Client: Let's begin with the sequences. The target is a bacterial purine nucleoside phosphorylase, an enzyme that uses phosphate to split purine nucleosides, and the binder is an antibody Fv.
Target: MIFDFSDKINQNGLKLIFSNAEESSILTKKSIVSMVQTHSTNIEMVNNKKLAYSNVDGIFSCNKNYALQVKTADCLPIFFVHEHENIFGVIHAGWKGLKNGIISKSSNLLKNHINDFNEITAFIGPSISQKNYEVKNEFIDYFGNKFIDKVEDKFFCNLKGVASSQLQKIGVKNIIDCNQCTYENNNYHSYRRNKTSKRMTGLIYYE
Starting design, VH and VL: VH: EVQLVESGGVLVKPGGSLKLSCAASGFTFSKYNMSWVRQTPEKRLEWVATIRSRRGKTYYTDDVKGRFTVSRDNARNNLFLQMSHLRSEDTGIYYCSRALQGDVLEFWGRGTTLTVSS VL: DIQMTQSPTSLSVSVGETVTITCRISENVRLFLAWYQQKEGKSPQLLVYAADVLEDGVPSRFSGSGSGTQYSLKINSLQSEDFGNYYCQHNYKKPWTFGGGTKVEIK

Modelled complex:
């Protein structure tokens, strides 16, 4: 099943799609760049000799001939596009990546290529919602009370809110949330729902 | 070292015209958004205008729309503010500023003083 | 236009005291807030941006905090060079507006 979010970003030729198929059913003529994600903060700029990056949770490209791939099952896929420059990217952001600064590292990479973050759009793809993301109280120490909801004796973390706040702090004003919960919608793979090894495949590319 | 030096501020009668300049050095001027900010005699700060590095798109505070034009010469590292139909309320010190991340007014020049009086 | 209300308008303080300046804003500016210092006869200088990020070269006795519609600048153990005017400014949406300023002067 294909989930097409391309129209959420007003940019000609941009494709932003997800698939729940075990093997990707997404057909593109672009060379696909992939990651072996480890919940790190490691981010790479794509070069023309390498299409697979081990121990990397973020990839960026200045070349629109590449399609950038992310795998998720509840963690945040955050896509970055620029209004005019040939730079775009995707990061895999779980609670570890957010706590350890993957968004700040994305800013440091982006600053090497652009000086105006008003022209960046960040898109948060399908991921787990606060009401389904039960955590331990130590998350208050990680992210502060603002993003933690206490219901009875349980704590629930707003990872999308954490990411949005961090994106705002680096100067990104245009933040789009697809408002899709991977736990609630059974068409998405969710580790929290049933401990699945299956992953959603997200792709961003220009046609 | 980043340097911003404004010039051209003088005494002008109401209804007059004037062009302010800002000479920039110590950075790649063409890559940065640039802004004009003024400070009134009462010490209030007011954003006046911004010109983007990319495609030169311009933005103005409402008070100056149709009267002021911001422009840049990337080859000569100069920022300009062309002013017309000057009013006494335009009196102040005019600063040019270089943006951090597009919108943060990080570096400010020394200022040039405009007085609009009879 | 987003309105910015700074308090207090002025402070008379001694070296070594802790100072807090507050900026209240007419709408949520989502952390897009900066603080400036202006010493007598000088141009403004950036102290803090993004609500709590200290500009390079600014002493650690300065700190910013807040969110939404209320933000603060704190000066711990004020030094003699810290006297002057302080301004908050939002850069959330145009027009960008400044607070009215806070004069910090020697007691």
């Amino acid at each position: 099943m294909i989930f097409d979010f391309s129209d959420k970003i007003n940019q000609n030729g941009l494709k932003l799609i997800f698939s729940n198929a075990e093997e990707s059913s997404i057909l593109t003529k672009k060379s696909i760049v992939s990651m072996v994600q480890t919940h790190s903060t490691n981010i790479e700029m794509v070069n023309n000799k390498k299409l697979a990056y081990s121990n990397v949770d973020g990839i960026f490209s200045c070349n629109k001939n590449y399609a950038l791939q992310v795998k998720t099952a509840d963690c945040l896929p955050i896509f970055f596009v620029h209004e005019h420059e040939n730079i775009f990217g995707v990061i895999h952001a779980g609670w570890k990546g957010l706590k350890n600064g993957i968004i700040s590292k994305s800013s440091n990479l982006l600053k090497n290529h652009i000086n105006d973050f008003n022209e960046i759009t960040a898109f948060i793809g399908p991921s787990i919602s606060q009401k389904n993301y039960e955590v331990k109280n130590e998350f208050i120490d990680y992210f502060g009370n603002k993003f933690i909801d206490k219901v009875e004796d349980k704590f629930f973390c707003n990872l999308k809110g954490v990411a949005s706040s961090q994106l705002q702090k680096i100067g990104v004003k245009n933040i789009i949330d697809c408002n899709q919960c991977t736990y609630e919608n059974n068409n998405y793979h969710s580790y929290r729902r049933n401990k699945t090894s299956k992953r959603m495949t997200g792709l961003i590319y220009y046609e | 070292e980043v340097q911003l030096v404004e010039s051209g501020g003088v005494l002008v009668k109401p209804g007059g015209s004037l062009k302010l300049s800002c000479a920039a050095s110590g950075f790649t001027f063409s890559k940065y958004n640039m802004s004009w900010v003024r400070q009134t005699p009462e010490k209030r700060l007011e954003w006046v205008a911004t010109i983007r590095s990319r495609r030169g798109k311009t933005y103005y505070t409402d008070d100056v729309k149709g009267r002021f034009t911001v422009s840049r010469d990337n080859a000569r590292n100069n920022l300009f503010l062309q002013m017309s139909h000057l009013r006494s309320e335009d009196t102040g010190i005019y600063y040019c500023s270089r943006a951090l991340q597009g919108d943060v007014l990080e570096f400010w020049g020394r200022g040039t003083t405009l007085t609009v009086s009879s | 236009d987003i309105q910015m209300t700074q308090s207090p308008t002025s402070l008379s303080v001694s070296v070594g005291e802790t100072v807090t300046i507050t900026c209240r804003i007419s709408e949520n500016v989502r952390l897009f807030l900066a603080w400036y210092q202006q010493k007598e006869g000088k141009s403004p200088q950036l102290l803090v941006y993004a609500a709590d990020v200290l500009e390079d070269g600014v002493p650690s006795r300065f700190s910013g905090s807040g969110s939404g519609t209320q933000y603060s600048l704190k000066i711990n153990s004020l030094q003699s060079e810290d006297f002057g005017n302080y301004y908050c400014q939002h850069n959330y949406k145009k027009p960008w507006t400044f607070g009215g300023g806070t004069k910090v002067e020697i007691k």
How does this design sit on the target?

Consultant: Each chain is numbered straight through from its first residue. VH faces an acidic stretch of the target: Arg52 forms salt bridges with Asp116 and Glu119, and Arg54 with Glu85. In the third VH loop, Gln101 bonds to the backbone of Ile170, while Asp103 pairs with Lys173 despite lying near the like-charged Asp116. VL covers a more basic patch, where Leu31 and Ala50 pack on Lys169, Asp52 forms a salt bridge with it, and Phe32 packs on Gln168, Gly171 and Lys173. All structures and binding outcomes here come from models, not from measurements, so whether any design truly binds is unknown.

Client: The first variant carries two VL mutations, p.Arg30His in the first loop and p.Asp52Gly in the second. How does it do?

Consultant: It is predicted to bind more weakly than the starting design, which remains the current lead. Arg30 only grazes Gln168 and Lys173, whereas Asp52 holds a salt bridge with Lys169. Glycine has no charge to keep that bridge, which may contribute, but the two mutations are not separated. The variant's own placement is too uncertain to read new contacts.

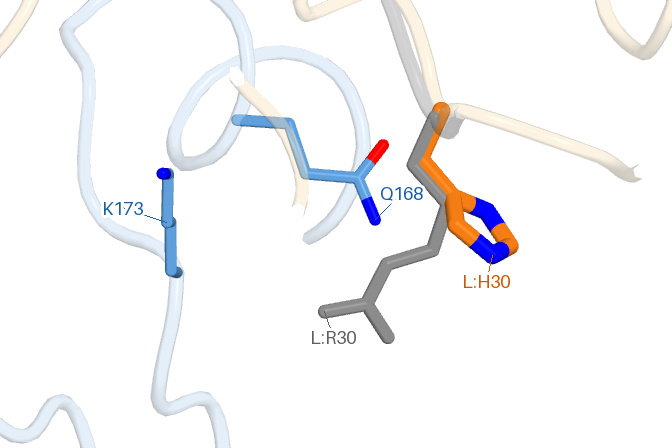
VL p.Arg30His laid onto the earlier design's pose, with the old side chain gray, the new one orange and target residues Gln168 and Lys173 blue. The close-ups each come from a single predicted structure, whose polar contacts are dashed; the description keeps to bonds found in a majority of the models.

Client: What about p.Arg52Tyr in the second VH loop?

Consultant: Predicted affinity is lower, and the current lead stands. Arg52 bridges to Asp116 and Glu119 and also packs on Glu119. Tyrosine is aromatic but carries no positive charge, so the likely cost is the pairing with those two acids. The model does not settle on a reliable position for the tyrosine.

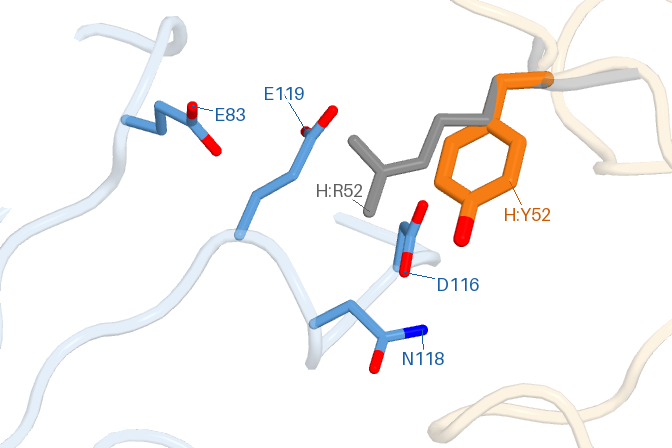
VH p.Arg52Tyr laid onto the earlier design's pose, near target residues Glu83, Asp116, Asn118 and Glu119.

Client: Next, a double variant: p.Arg54Gly in VH with p.Asp52Leu in VL.

Consultant: The modelled interaction gets weaker, so neither mutation is kept. In the lead, VH Arg54 packs on His84 and pairs with Glu85, while VL Asp52 pairs with Lys169. Both replacements are uncharged, so losing two salt bridges is a plausible cause. How the blame divides is unknown, and the modelled interface is not dependable enough to show what replaces them.

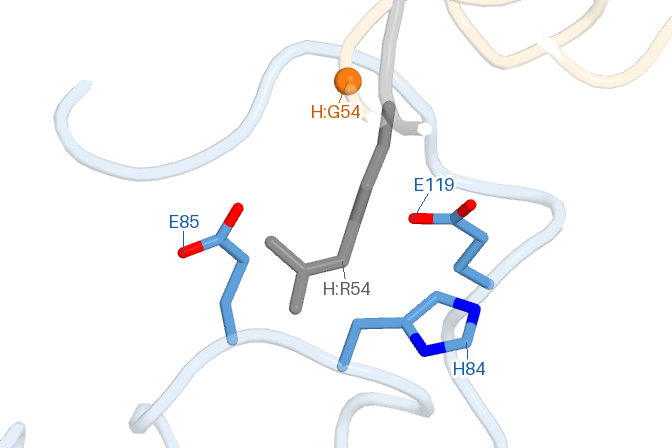
VH p.Arg54Gly laid onto the earlier design's pose, near target residues His84, Glu85 and Glu119.

Client: Now p.Asn91Glu, in the third VL loop.

Consultant: This is expected to be a weaker binder than the current lead, which is unchanged. Asn91 uses its backbone, not its side chain, to hydrogen-bond to Lys173. An acid near a lysine might look attractive, yet the prediction goes the other way. The contacts don't explain why, as the variant has no trustworthy pose.

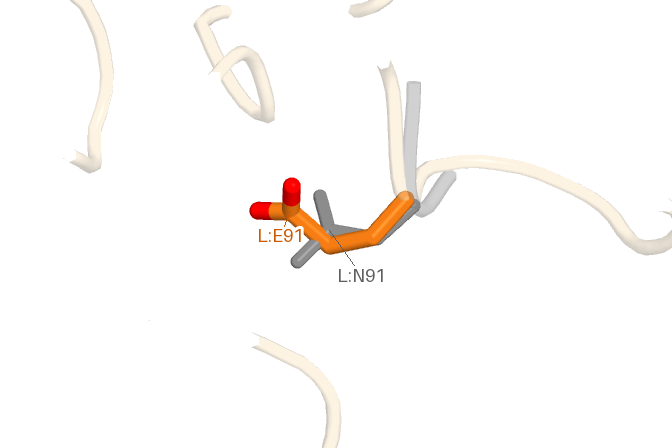
VL p.Asn91Glu, with no target residue close enough to be drawn.

Client: Back to VH position 54, with p.Arg54Asn alone?

Consultant: The variant is predicted to bind more weakly, and Arg54 stays. The arginine packs on His84 and forms a salt bridge with Glu85. Asparagine is polar but neutral and shorter, so it probably cannot replace that charge pairing. Its own contacts remain unresolved.

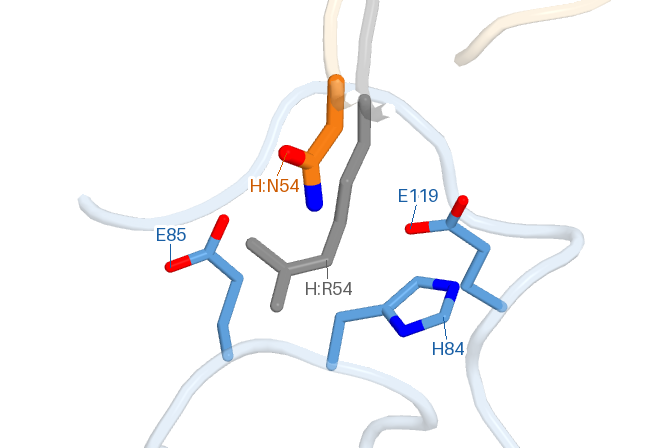
VH p.Arg54Asn near target residues His84, Glu85 and Glu119.

Client: In the third VH loop, Asp103 sits close to a target acid. Does p.Asp103Met change the balance?

Consultant: Yes, for the worse: predicted affinity is lower, and the lead keeps Asp103. Methionine removes the like charge near Asp116, but it also gives up the salt bridge with Lys173 and the hydrogen bond to Asn118. The lost favorable contacts probably outweigh the relief. No firm placement emerges for the methionine.

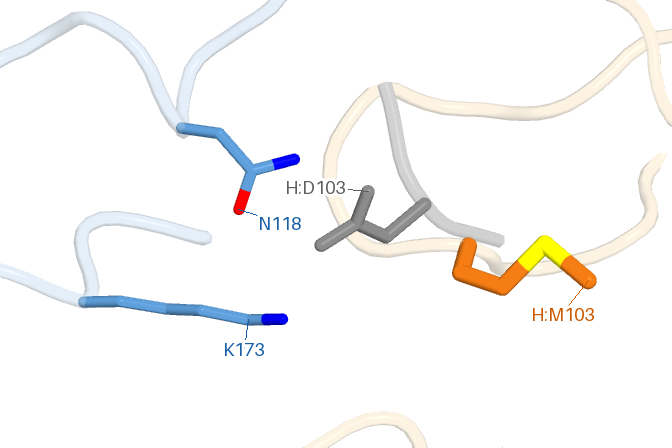
VH p.Asp103Met laid onto the earlier design's pose, near target residues Asn118 and Lys173.

Client: And its neighbor, p.Gly102His?

Consultant: The modelled interaction weakens, and the mutation is dropped. Gly102 makes a backbone-to-backbone hydrogen bond with Asn115. Histidine adds a bulky side chain, which may crowd this close contact. That remains a guess, since the model is unsure how the variant docks.

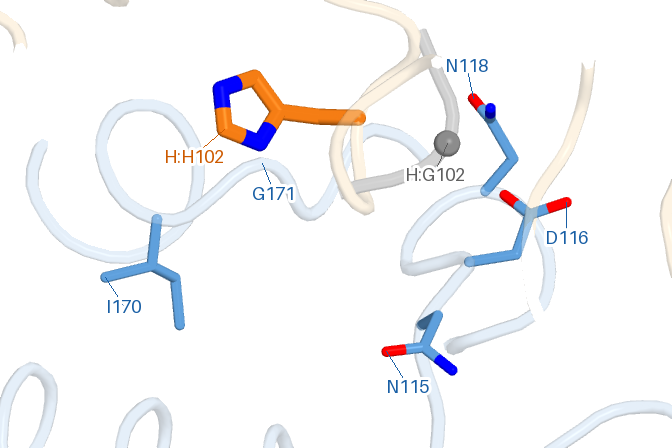
VH p.Gly102His laid onto the earlier design's pose, near target residues Asn115, Asp116, Asn118, Ile170 and Gly171.

Client: Two VL mutations together: p.Phe32Tyr in the first loop and p.Asp52Glu in the second.

Consultant: Together they are expected to make a weaker binder, so the starting design is still the lead. Phe32 packs on Gln168, Gly171 and Lys173, and Asp52 pairs with Lys169. Both swaps are conservative: tyrosine stays aromatic, and glutamate stays negative. Neither can be singled out, and without a reliable pose the contacts give no clear reason.

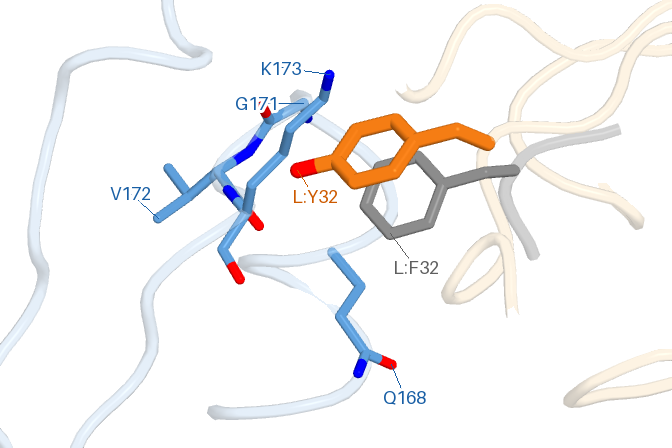
VL p.Phe32Tyr near target residues Gln168, Gly171, Val172 and Lys173.

Client: Return to VL position 91, this time with p.Asn91Tyr.

Consultant: Here the variant is predicted to bind far more tightly, and it becomes the current lead. Yet Tyr91 keeps the same backbone hydrogen bond to Lys173 that Asn91 makes. Elsewhere, VH Arg54 now also packs on Glu119, while VH Arg52 loses its packing there and VH Gln101 loses its packing on Lys111. These modest exchanges don't account for so large a gain.

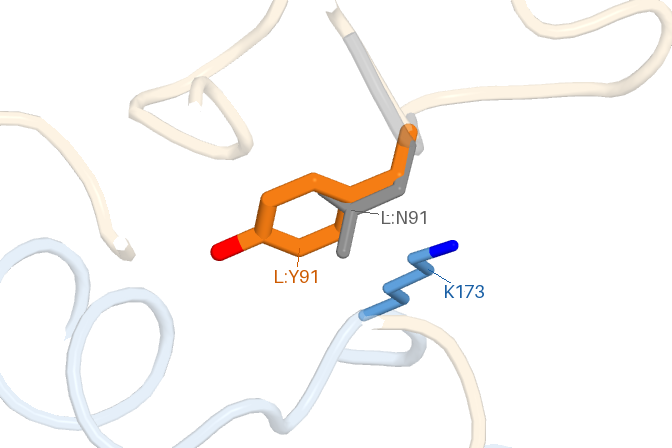
VL p.Asn91Tyr near target residue Lys173.

Client: On that lead, what do p.Arg52Lys and p.Arg54Lys do together in VH?

Consultant: Predicted affinity is higher, and both mutations carry forward. Before the change, Arg52 pairs with Asp116, and Arg54 with Glu85 and Glu119. Afterwards, Lys52 pairs with Asp116 and Glu119, and Lys54 keeps Glu85 but gives up the packing on His84 and Glu119. Nearby, VH Arg55 now packs on His84, and VH Gln101 on Ile170 and Gly171. Lysine preserves the positive charge, which fits these acidic partners, though the separate contributions are unknown.

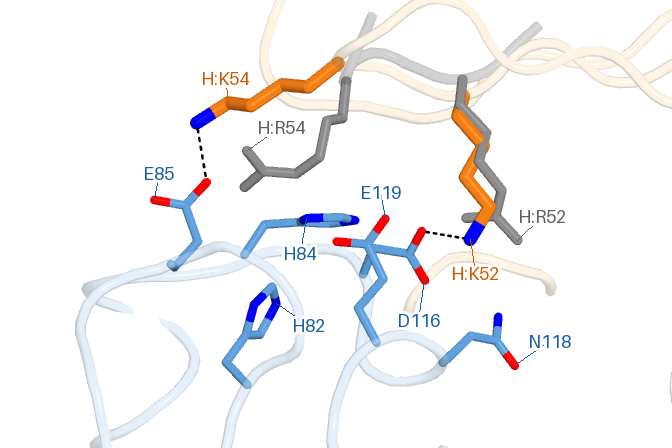
VH p.Arg52Lys and p.Arg54Lys near target residues His82, His84, Glu85, Asp116, Asn118 and Glu119.

Client: VL position 30 again, now p.Arg30Gly by itself?

Consultant: It is expected to be a stronger binder, so Gly30 joins the lead. This costs contacts: Arg30 packs on Gln168 and hydrogen-bonds to the backbone of Lys173, while Gly30 hardly reaches Gln168. In return, the backbone of neighboring VL Leu31 gains a hydrogen bond to Gln168. The smaller residue may let Leu31 settle better.

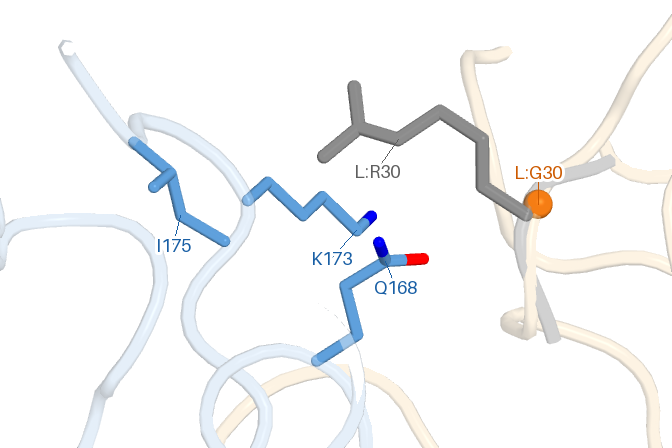
VL p.Arg30Gly near target residues Gln168, Lys173 and Ile175.

Client: Then p.Gly102Thr in VH, paired with p.Leu31Phe in VL?

Consultant: The pair is predicted to bind far more weakly, and the lead is unchanged. Gly102 now makes only marginal contact with Asn115, Asp116 and Asn118. Leu31 packs on Ser165, Gln168 and Lys169 and has its backbone bond to Gln168. Both new side chains are larger, so crowding is possible, but the model gives neither a dependable position and the pair hides which one matters.

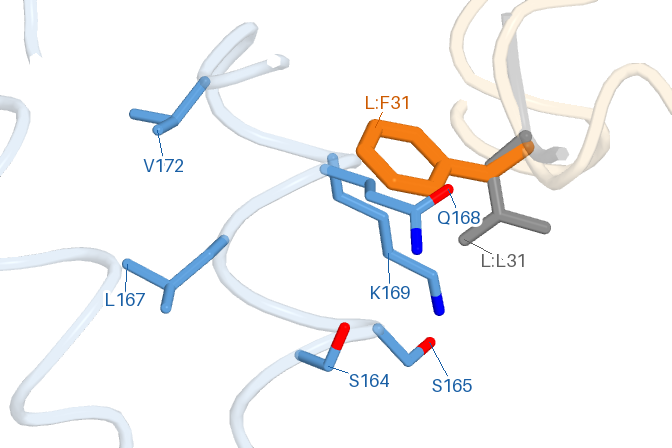
VL p.Leu31Phe laid onto the earlier design's pose, near target residues Ser164, Ser165, Leu167, Gln168, Lys169 and Val172.

Client: Another cross-chain pair: p.Asn33Ser in the first VH loop and p.Tyr91Gln in VL.

Consultant: The modelled interaction gets much weaker, and both are rejected. Asn33 hydrogen-bonds to Asp116, which Ser33 scarcely touches; the shorter side chain may be why. Gln91 retains the backbone bond to Lys173. VH Lys52 loses its bridge to Glu119, and VH Gln101 its backbone bond with Phe117, although VH Arg55 gains a bridge to Glu85. The two mutations' effects cannot be separated.

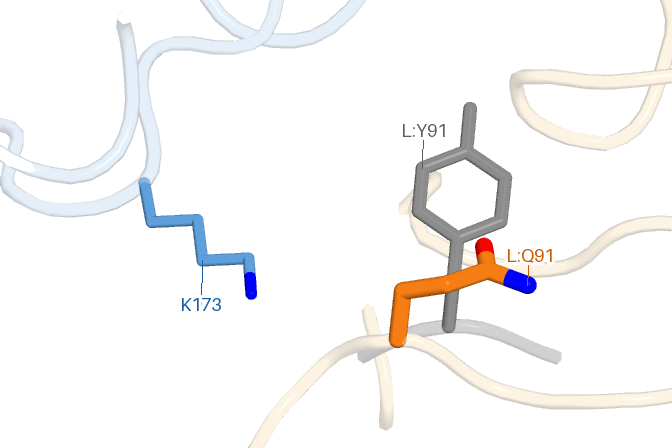
VL p.Tyr91Gln near target residue Lys173.

Client: What if VL Leu31 becomes an acid, p.Leu31Asp?

Consultant: Predicted affinity falls sharply, and Leu31 stays in the lead. Its packing on Ser165, Gln168 and Lys169 shrinks to a faint touch on Ser165 and Lys169, and the backbone bond to Gln168 disappears. A small, charged side chain is probably a poor substitute for leucine's nonpolar packing, even beside a lysine. VH Arg55 also loses its hydrogen bond to His84.

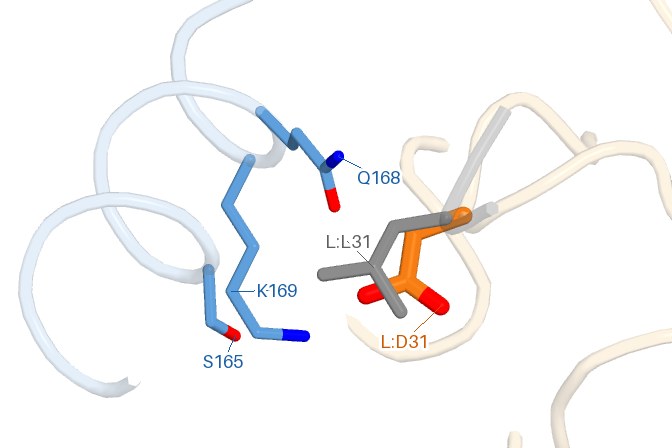
VL p.Leu31Asp near target residues Ser165, Gln168 and Lys169.

Client: And p.Tyr92Pro, in the third VL loop?

Consultant: That variant is predicted to be a far weaker binder, and the lead holds. Tyr92's backbone hydrogen bond to Lys173 gives way to simple packing by Pro92 on the same residue. The backbone bonds of VL Tyr91 to Lys173 and VL Leu31 to Gln168 vanish too. Proline's rigidity probably disturbs this bonding.

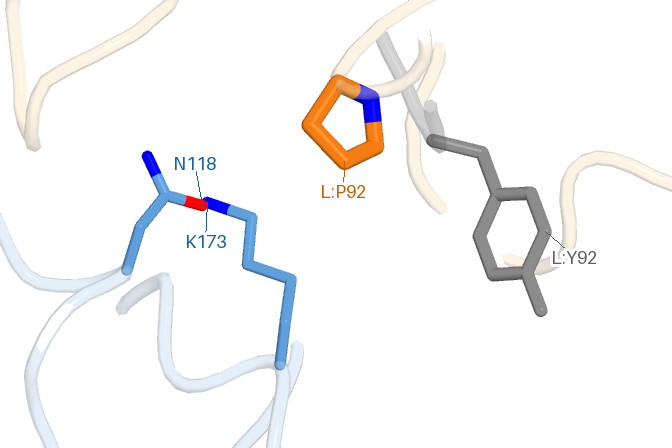
VL p.Tyr92Pro near target residues Asn118 and Lys173.

Client: Which design stands as the overall best?

Consultant: The lead with p.Arg52Lys and p.Arg54Lys in VH, and p.Arg30Gly and p.Asn91Tyr in VL. It is predicted to bind far more tightly than the starting design, with a confidently modelled interface.
Final design, VH and VL: VH: EVQLVESGGVLVKPGGSLKLSCAASGFTFSKYNMSWVRQTPEKRLEWVATIKSKRGKTYYTDDVKGRFTVSRDNARNNLFLQMSHLRSEDTGIYYCSRALQGDVLEFWGRGTTLTVSS VL: DIQMTQSPTSLSVSVGETVTITCRISENVGLFLAWYQQKEGKSPQLLVYAADVLEDGVPSRFSGSGSGTQYSLKINSLQSEDFGNYYCQHYYKKPWTFGGGTKVEIK

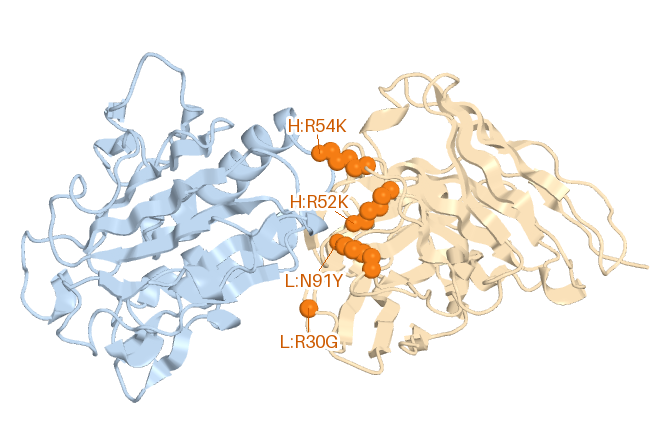
The whole final complex, with the target pale blue, the binder pale orange and the side chains that differ from the start as orange spheres.

Client: So what does this target want from a binder?

Consultant: The predictions favor matching charge to each side of the site. At VH 52 and 54, they favor positive side chains facing Asp116, Glu119 and Glu85. Lysines at both do better than arginines as a pair, while the neutral replacements tried all do worse. VH Asp103 is worth keeping for Lys173 and Asn118, despite nearby Asp116. VH Gln101, never varied, bonds to Phe117, Lys169 and Ile170.

On VL, position 31 favors leucine over aspartate; phenylalanine also fares badly, but only alongside a VH change. Position 91 favors tyrosine over asparagine for reasons the contacts don't reveal, and position 92 favors tyrosine over proline. Glycine suits position 30 better than arginine.

Some lessons stay tentative. VL Asp52 pairs with Lys169, and every replacement does worse, but always with a second mutation. The same doubt covers VL Phe32 and VH Asn33. At VH 102, histidine alone is unfavorable, and threonine fails in a pair, so glycine looks safest. Avoid giving up the charges that face Asp116, Glu85 and Lys173, and avoid an acid at VL 31 or a proline at VL 92.